An arginine on one of the target's helices stands out in this site, offering both a long stem to pack against and polar groups for hydrogen bonding. The target is a DUF448 domain-containing protein from Actinomycetota, possibly just one domain of it, and the binder is a nanobody. All structures and binding effects described here are computed, and none has been measured.

Target sequence: MQGVDSGPVQSPEPTPARTCVGCRTRTTKVDLLRVVVDGDEFVADRQGRLTGRGAYLHPNRECFELAVRRKALFRALRVSGQTRLDRLTAMFAAQE

Starting nanobody: EVQLVESGGGLVQAGGSLRLSCVASGITIGDRLMAWYRQPPGNERDWVATIFDGNIGYADSVKGRFTVSRDNAKNTLYLQMNSLEPEDTATYYCWDLFHNIWGQGTLVTVSS

A model of the two together, with the target as the first chain:
């Protein structure tokens, strides 16, 4: 919905919030990884500069697996199971 | 205790086939996201294939030659490797995403 209140807010500036597609918890955007589809693959958009539809995810294995197994990542980005996960998955294979 | 144990590696002539097994204990592999990786001698670990639910993805270098499957009754993930090439020489590892558990690996050597 377009904002109808165009004036500056009187309260402290709101921290942007997003919902993790894995655990479905709403939290601050800075705690989440933005994921987009680039060509035929999911990629992490760490700098926030890639265009298109984004999904947000806690950058941990638990939330990543939930998002993939439950098809939430695919639904959020409106893509099929043919979309490649290997590049995004590699982020979690490299973590200790 | 979660453990993954790979087996089935060995020496094989180019053009040959091998079937690797990854037996899991302490967890049920069911619909878990699991993957095969390989580490060629002196190189970094490379992604080979991932399975989650009914979906499987393969690295371009192995598409059409390698097939992943799992047998939930045996709690085992398989990698069928056909038309092997010397470039497939590596230690092969299975990986469970959720627990971040790797097997000890099984060596595959493909001779020309």
């Amino acid at each position: 919905m377009q904002g109808v209140d165009s004036g500056p807010v009187q309260s402290p500036e709101p921290t942007p919030a997003r919902t993790c597609v894995g655990c479905r918890t709403r939290t601050t955007k800075v705690d989440l990884l933005r994921v987009v589809v680039d060509g035929d693959e999911f990629v992490a958009d760490r700098q926030g500069r890639l265009t298109g539809r984004g999904a947000y995810l806690h950058p941990n294995r638990e939330c990543f697996e939930l998002a993939v197994r439950r098809k939430a990542l695919f639904r959020a980005l409106r893509v099929s199971g043919q979309t490649r996960l290997d590049r995004l998955t590699a982020m979690f294979a490299a973590q200790e | 205790e979660v453990q993954l144990v790979e087996s089935g590696g060995g020496l094989v002539q180019a053009g040959g086939s091998l079937r690797l097994s990854c037996v899991a204990s302490g967890i049920t592999i069911g619909d878990r996201l699991m993957a095969w990786y390989r580490q060629p001698p002196g190189n970094e670990r490379d992604w080979v294939a991932t399975i989650f639910d009914g979906n499987i993805g393969y690295a371009d270098s192995v598409k059409g030659r390698f097939t992943v499957s799992r047998d939930n009754a045996k709690n085992t993930l398989y990698l069928q490797m056909n038309s092997l090439e010397p470039e497939d020489t590596a230690t092969y590892y299975c990986w469970d995403l959720f627990h971040n558990i790797w097997g000890q690996g099984t060596l595959v050597t493909v001779s020309s």

Residues are numbered sequentially along each chain, not by an antibody scheme. That arginine, target Arg61, meets the nanobody's CDR3 residues Leu97 and Asn100. In CDR1, Asp31 and Arg32 form salt bridges with target Arg69 and Glu65, while Phe52 in CDR2 rests on target Val68, Phe74 and Leu85. Each trial makes one or two substitutions in the parent, the best nanobody so far, and is compared with it.

Trial 1 combines Leu33Arg in CDR1 with Leu97Phe in CDR3, and predicted binding is much weaker. In the parent, Leu33 lies against target Glu65 and Val68, and Leu97 against target Arg61, Phe64, Glu65 and Phe92. The variant has no reliable pose to inspect. Adding charge or bulk to these partly hydrophobic surfaces could be costly, but the effects cannot be separated here.

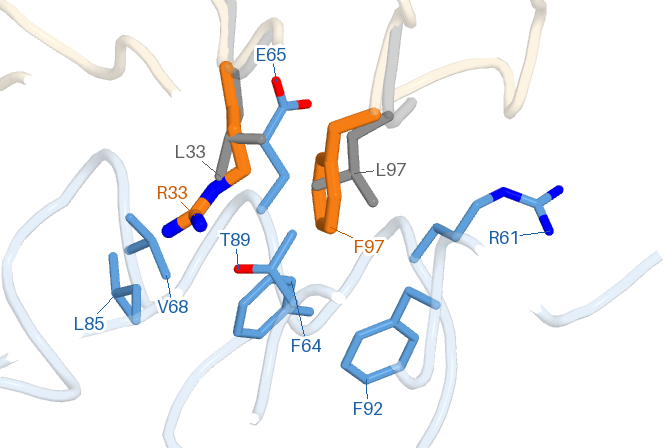
Leu33Arg and Leu97Phe laid onto the parent's pose near target Arg61, Phe64, Glu65, Val68 and Phe92, with old side chains gray, new ones orange and target residues blue. The close-ups each come from a single predicted structure, whose polar contacts are dashed; only those that persist from model to model count as bonds in the text.

Trial 2 makes Asp53Asn in CDR2, and predicted binding is essentially unchanged. The aspartate's salt bridge with target Lys71 gives way to a hydrogen bond from the asparagine to the backbone of target Arg69. A negative charge therefore seems dispensable here. The parent stays.

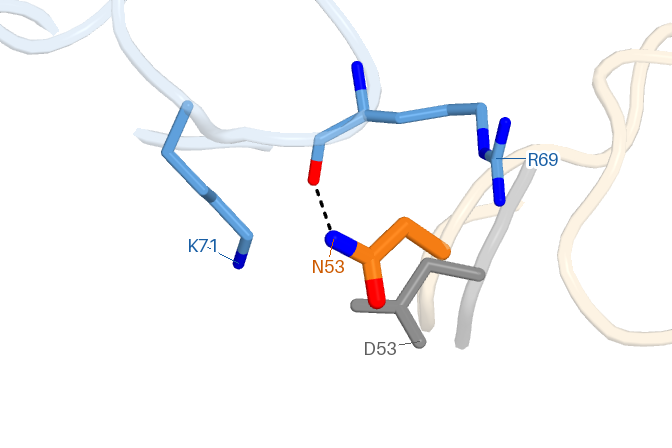
Asp53Asn beside target Arg69 and Lys71.

In trial 3, Phe98Met in CDR3 is expected to bind about as well as the parent. Phenylalanine packs against target Glu62, and the flexible methionine reaches both Glu62 and Glu65. In this pose an aromatic ring appears unnecessary, but replacing it brings no advantage and is not carried forward.

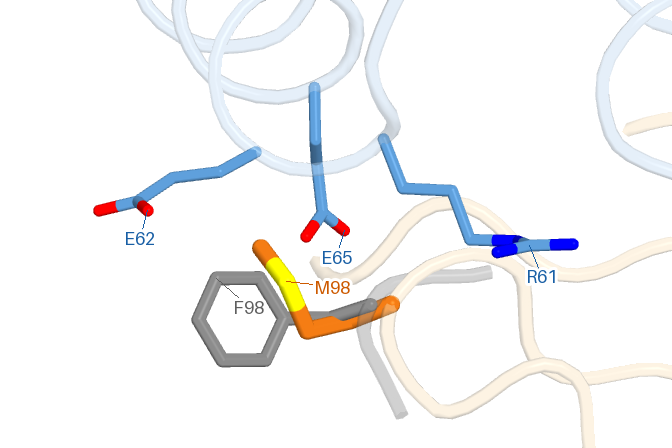
Phe98Met with target Arg61, Glu62 and Glu65.

Trial 4 pairs Arg32Ser with Phe52Met, leaving predicted binding about the same. Serine gives up the salt bridge to target Glu65, but also removes a positive charge from beside target Arg69. Methionine keeps only target Val68 among the ring's former partners. The pose shifts: the nanobody's Asp31 loses its salt bridge, its Leu33 moves from target Glu65 toward Leu85 and Thr89, and its Asn55 bonds to the backbone of target Thr83. Gains and losses may cancel, and the parent is retained.

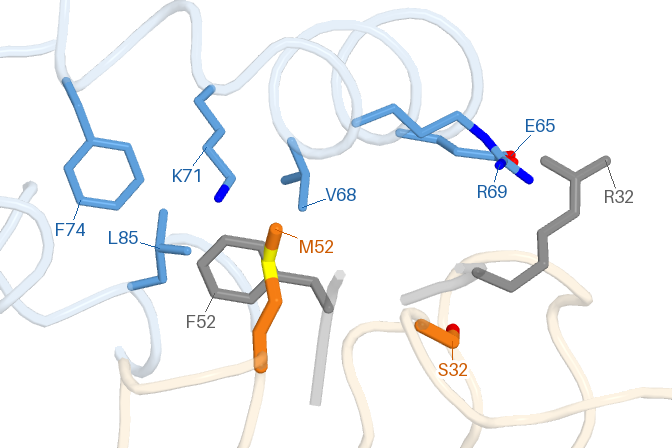
Arg32Ser and Phe52Met among target Glu65, Val68, Arg69, Phe74 and Leu85.

With Asn100Ser in CDR3, trial 5 is expected to be a much weaker binder. The asparagine packs against target Arg61 and hydrogen-bonds to the backbone of target Gln95. Serine is also polar but is shorter, and may be unable to span these partners. No dependable pose emerges to check that explanation.

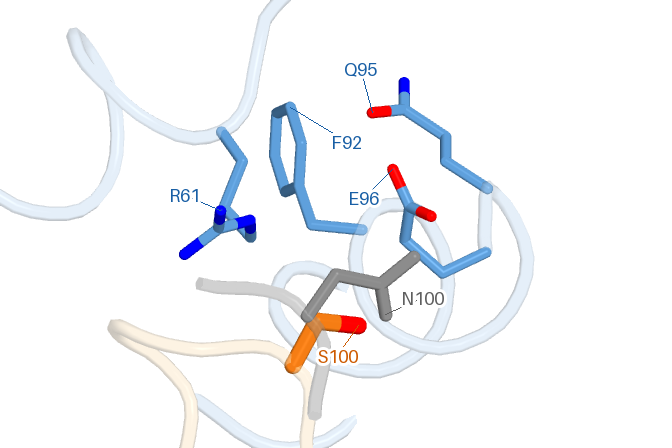
Asn100Ser near target Arg61, Phe92, Gln95 and Glu96.

Trial 6 tests Arg32Lys together with Asn100Ser, and predicted binding is far weaker. Lysine preserves the positive charge that pairs with target Glu65 in the parent, yet the variant cannot be placed with confidence. Asn100Ser alone produces a similar result, so little can be concluded about the lysine.

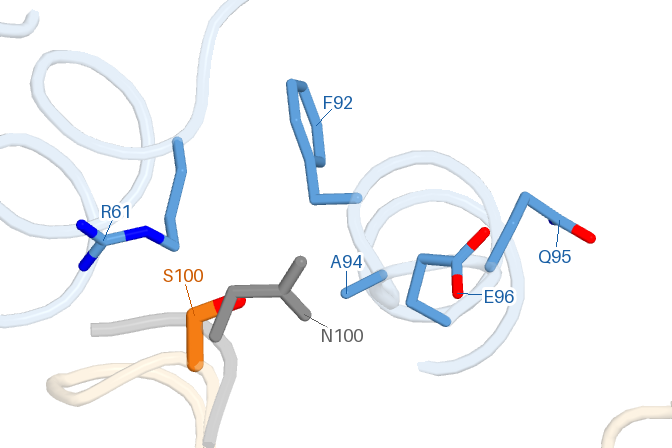
Asn100Ser with target Arg61, Phe92, Ala94, Gln95 and Glu96.

Trial 7 introduces Phe52Trp and Phe98Tyr, giving much weaker predicted binding. Tryptophan brings a larger ring to the patch formed by target Val68, Phe74 and Leu85, while tyrosine adds a hydroxyl to the ring that lies on target Glu62. Crowding at either position is plausible, but the pose is too uncertain to tell.

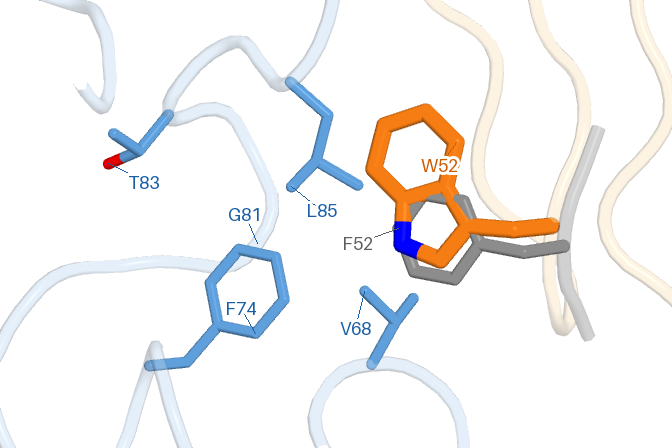
Phe52Trp near target Val68, Phe74, Gly81, Thr83 and Leu85.

In trial 8, Asp31Gly makes no appreciable difference to predicted binding. Removing the side chain ends the salt bridge with target Arg69, although the glycine makes a backbone hydrogen bond with that residue. As at nanobody position 53, a charge pair seems replaceable, perhaps because water competes for it. The starting design remains the parent.

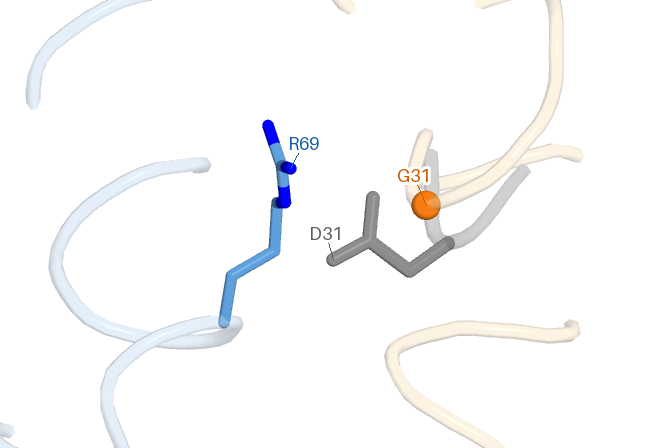
Asp31Gly next to target Arg69.

Trial 9 combines Arg32Ser with Asp53Tyr, and the variant is expected to be a stronger binder. Serine makes no lasting contact, and tyrosine packs against target Lys71 in place of the salt bridge, a natural role for a ring beside lysine's long stem. The pose shifts, bringing the nanobody's Asn55 into hydrogen bonds with the backbone of target Gly81 and Thr83. Meanwhile its Asp31 leaves target Arg69, its Leu33 leaves target Glu65, and its Lys63 comes near the like-charged target Arg84.

Trial 4 shares Arg32Ser and a similar shift, suggesting that losing the arginine lets the nanobody resettle. Neither substitution is tested alone, so the predicted gain belongs to the pair, and both enter the parent.

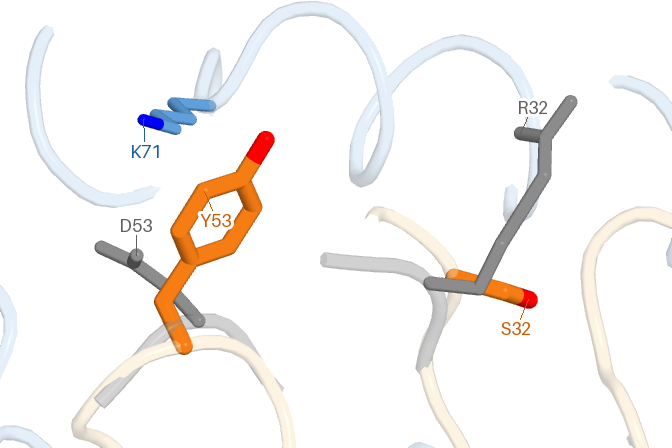
Arg32Ser and Asp53Tyr, with the earlier nanobody laid onto the new pose and target Lys71 drawn.

Trial 10 applies Leu97Phe by itself, and predicted binding is much weaker. Both residues make a backbone hydrogen bond with target Arg61 and pack on target Phe64. The ring adds packing on Arg61 and Glu65 but loses target Val68, as does the nanobody's Leu33. The larger side chain probably disturbs the fit along this helix, so leucine stays.

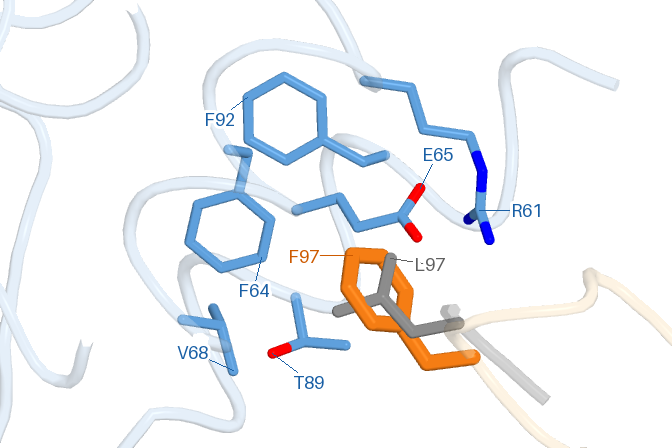
Leu97Phe among target Arg61, Phe64, Glu65, Val68, Thr89 and Phe92.

Trial 11, with Asn55Asp and Phe98Tyr, is expected to be a far weaker binder. In the current parent, Asn55 bonds to the backbone of the target loop at Gly81 and Thr83, and Phe98 now lies on target Glu65, Val68 and Arg69. Both changes alter polarity while largely preserving shape. With no trustworthy pose, either or both could be responsible.

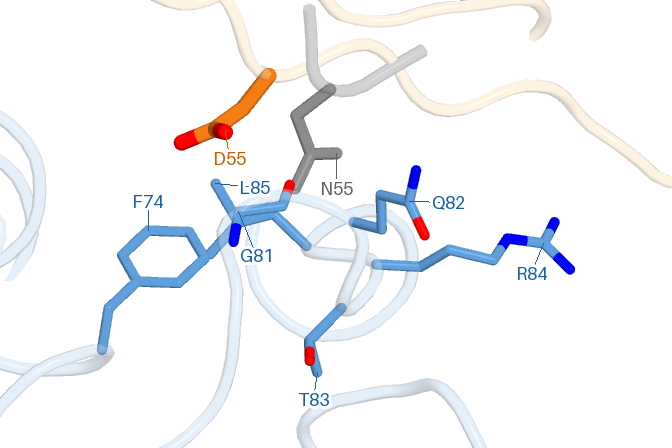
Asn55Asp beside target Phe74 and the stretch from Gly81 to Leu85.

Trial 12 makes Gly57Ser in CDR2, and predicted binding is stronger. Glycine only grazes target Asp86, whereas serine packs against it, and the nanobody's Asn55 gains packing on target Gln82. A small polar side chain may fill a gap here and steady CDR2 against the target loop. Ser57 joins the parent.

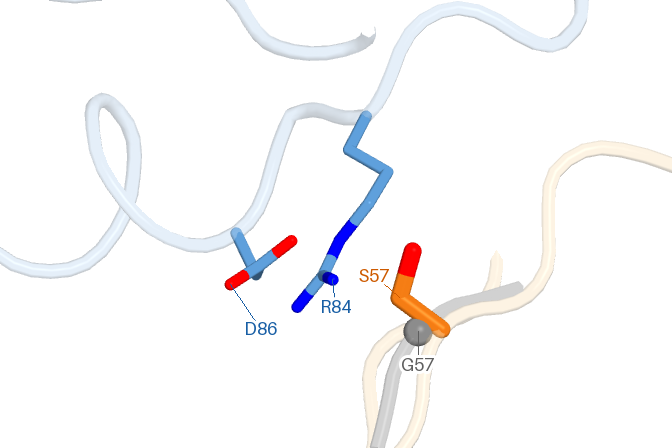
Gly57Ser near target Arg84 and Asp86.

In trial 13, Phe52Leu and Asn55Ile together give much weaker predicted binding. Leucine keeps target Val68 but loses the ring's contacts with Lys71 and Leu85. Isoleucine touches target Gly81 but has no side-chain group to hydrogen-bond with the loop. The nanobody's Leu33 and Ser57 also lose packing, and a new bond from its Asn100 to target Arg61 apparently does not compensate. Neither substitution is kept.

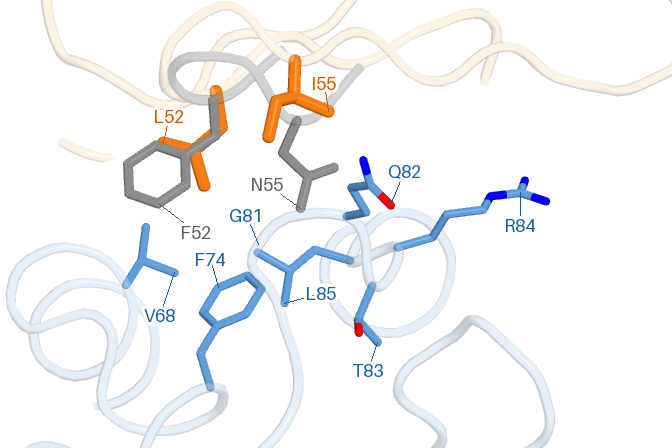
Phe52Leu and Asn55Ile with target Val68, Phe74 and Gly81 through Leu85.

Trial 14 isolates Asn55Asp, which is expected to be a much weaker binder. Hydrogen bonds to target Gly81 and Thr83 disappear along with packing on Gln82, leaving the aspartate just brushing Gly81. The nanobody's Leu33 also loses target Leu85. Asparagine's amide can donate hydrogen bonds to backbone carbonyls, whereas charged aspartate cannot. That loss would also fit the isoleucine result, and this substitution could be enough to explain trial 11.

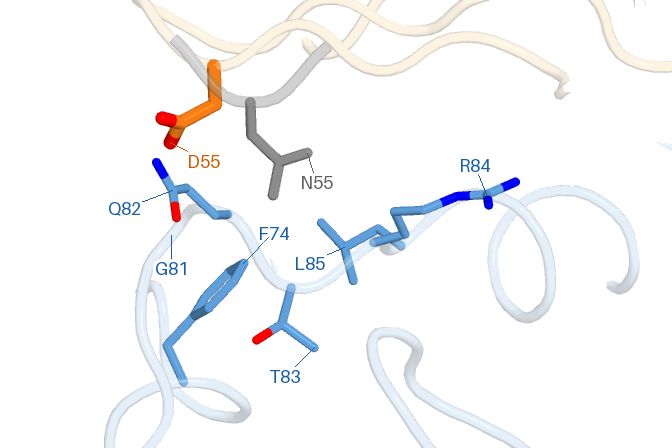
Asn55Asp alongside target Phe74, Gly81, Gln82, Thr83, Arg84 and Leu85.

Trial 15 pairs Tyr53Asp with Ser57Arg, and predicted binding is weaker. Aspartate restores the salt bridge with target Lys71. Arginine trades packing on target Asp86 for a bond to the backbone of Gln82 and packing on Arg84, whose positive charge it shares. The nanobody's Phe98 and Asn100 gain hydrogen bonds, but its Asn55 loses target Thr83, its Leu33 loses target Leu85, and its Leu97 no longer bonds to target Arg61. Repulsion may contribute, as may the missing tyrosine. The parent stands.

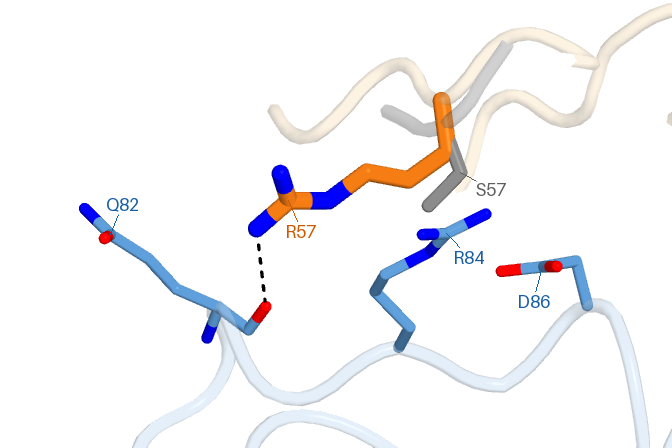
Ser57Arg near target Gln82, Arg84 and Asp86.

Trial 16 combines Gly54Leu with Leu97Phe, and predicted binding is far weaker. Position 54 merely exchanges a light touch on target Gln82 for one on Gly81. Phe97 loses target Val68 while spreading onto Arg61, Thr89, Phe92 and Ala93, and the nanobody's Leu33, Phe52 and Asn55 each lose packing. As in trial 10, more contact at one residue comes with a poorer fit elsewhere. The effect of Gly54Leu alone is unknown.

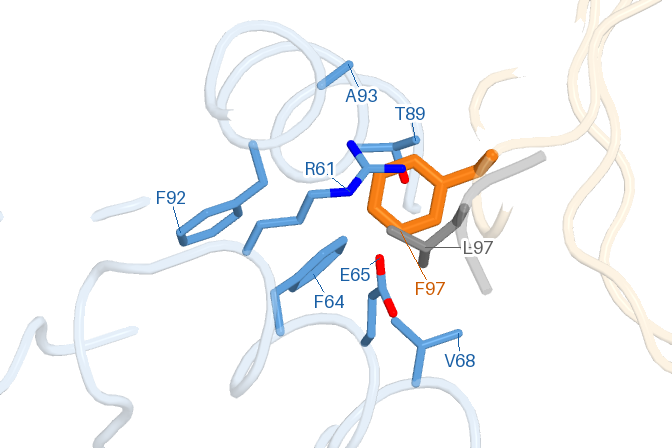
Leu97Phe with target Arg61, Phe64, Glu65, Val68, Thr89, Phe92 and Ala93.

Trial 17 makes Trp95Leu in CDR3, and the variant is expected to be a stronger binder. Tryptophan packs on target Thr89 and Ala93, which leucine only skims, so direct contact does not explain the gain. The pose shifts, however. The nanobody's Asp31 regains its salt bridge with target Arg69 and adds a backbone hydrogen bond, and its Leu33 moves from target Val68 to Phe64. Its Tyr37 and Phe52 lose target Ala93 and Lys71, respectively. The bulky tryptophan may have prevented better seating, and Leu95 is kept.

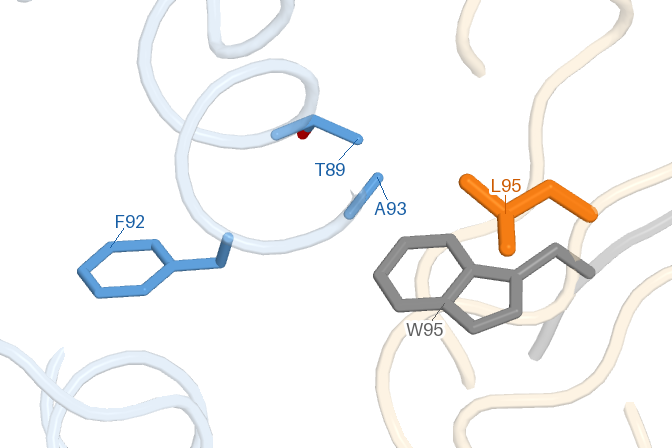
Trp95Leu facing target Thr89, Phe92 and Ala93.

The best design carries Arg32Ser, Asp53Tyr, Gly57Ser and Trp95Leu. It is expected to be a much stronger binder than the starting nanobody, and its interface is modelled with confidence.

Final nanobody: EVQLVESGGGLVQAGGSLRLSCVASGITIGDSLMAWYRQPPGNERDWVATIFYGNISYADSVKGRFTVSRDNAKNTLYLQMNSLEPEDTATYYCLDLFHNIWGQGTLVTVSS

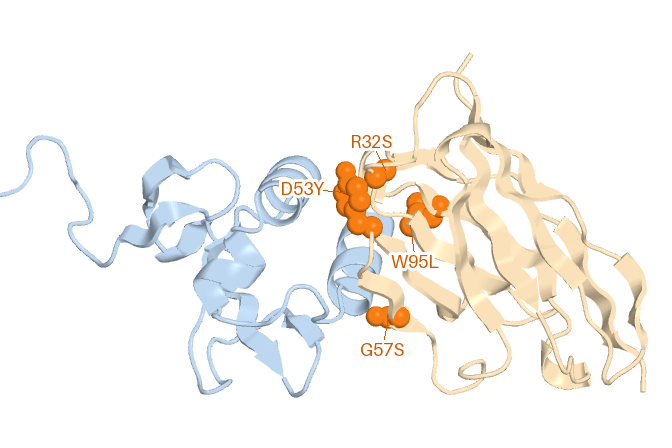
The final complex, with the target pale blue, the nanobody pale orange and side chains that differ from the start as orange spheres.

Against this target, the predictions favor moderately sized hydrophobic side chains on the helices. In the final pose, the nanobody's Leu33 covers target Phe64, Leu85 and Thr89, while its Leu97 lies on target Arg61, Phe64, Thr89, Phe92 and Ala93. Leucine is preferred to phenylalanine at position 97 and to tryptophan at 95. The nanobody's Phe52 covers target Val68 and Leu85, and its Phe98 meets target Glu65, Val68 and Arg69.

Around this core, the predictions favor nanobody amides: Asn55 for the backbone of the target's Gly81 to Thr83 loop, and Asn100 for target Arg61. A small serine suits position 57, which ends up against target Arg84, and Ser32 with Tyr53 is favored as a pair. Salt bridges appear less important, although the nanobody's Asp31 ends with one to target Arg69.

The clearest substitutions to avoid are Leu97Phe, Asn55Asp and Asn100Ser, each predicted to weaken binding greatly on its own. Leu33Arg, Phe52Trp, Phe52Leu, Gly54Leu, Asn55Ile, Ser57Arg and Phe98Tyr deserve caution too, though they are tested only in combinations.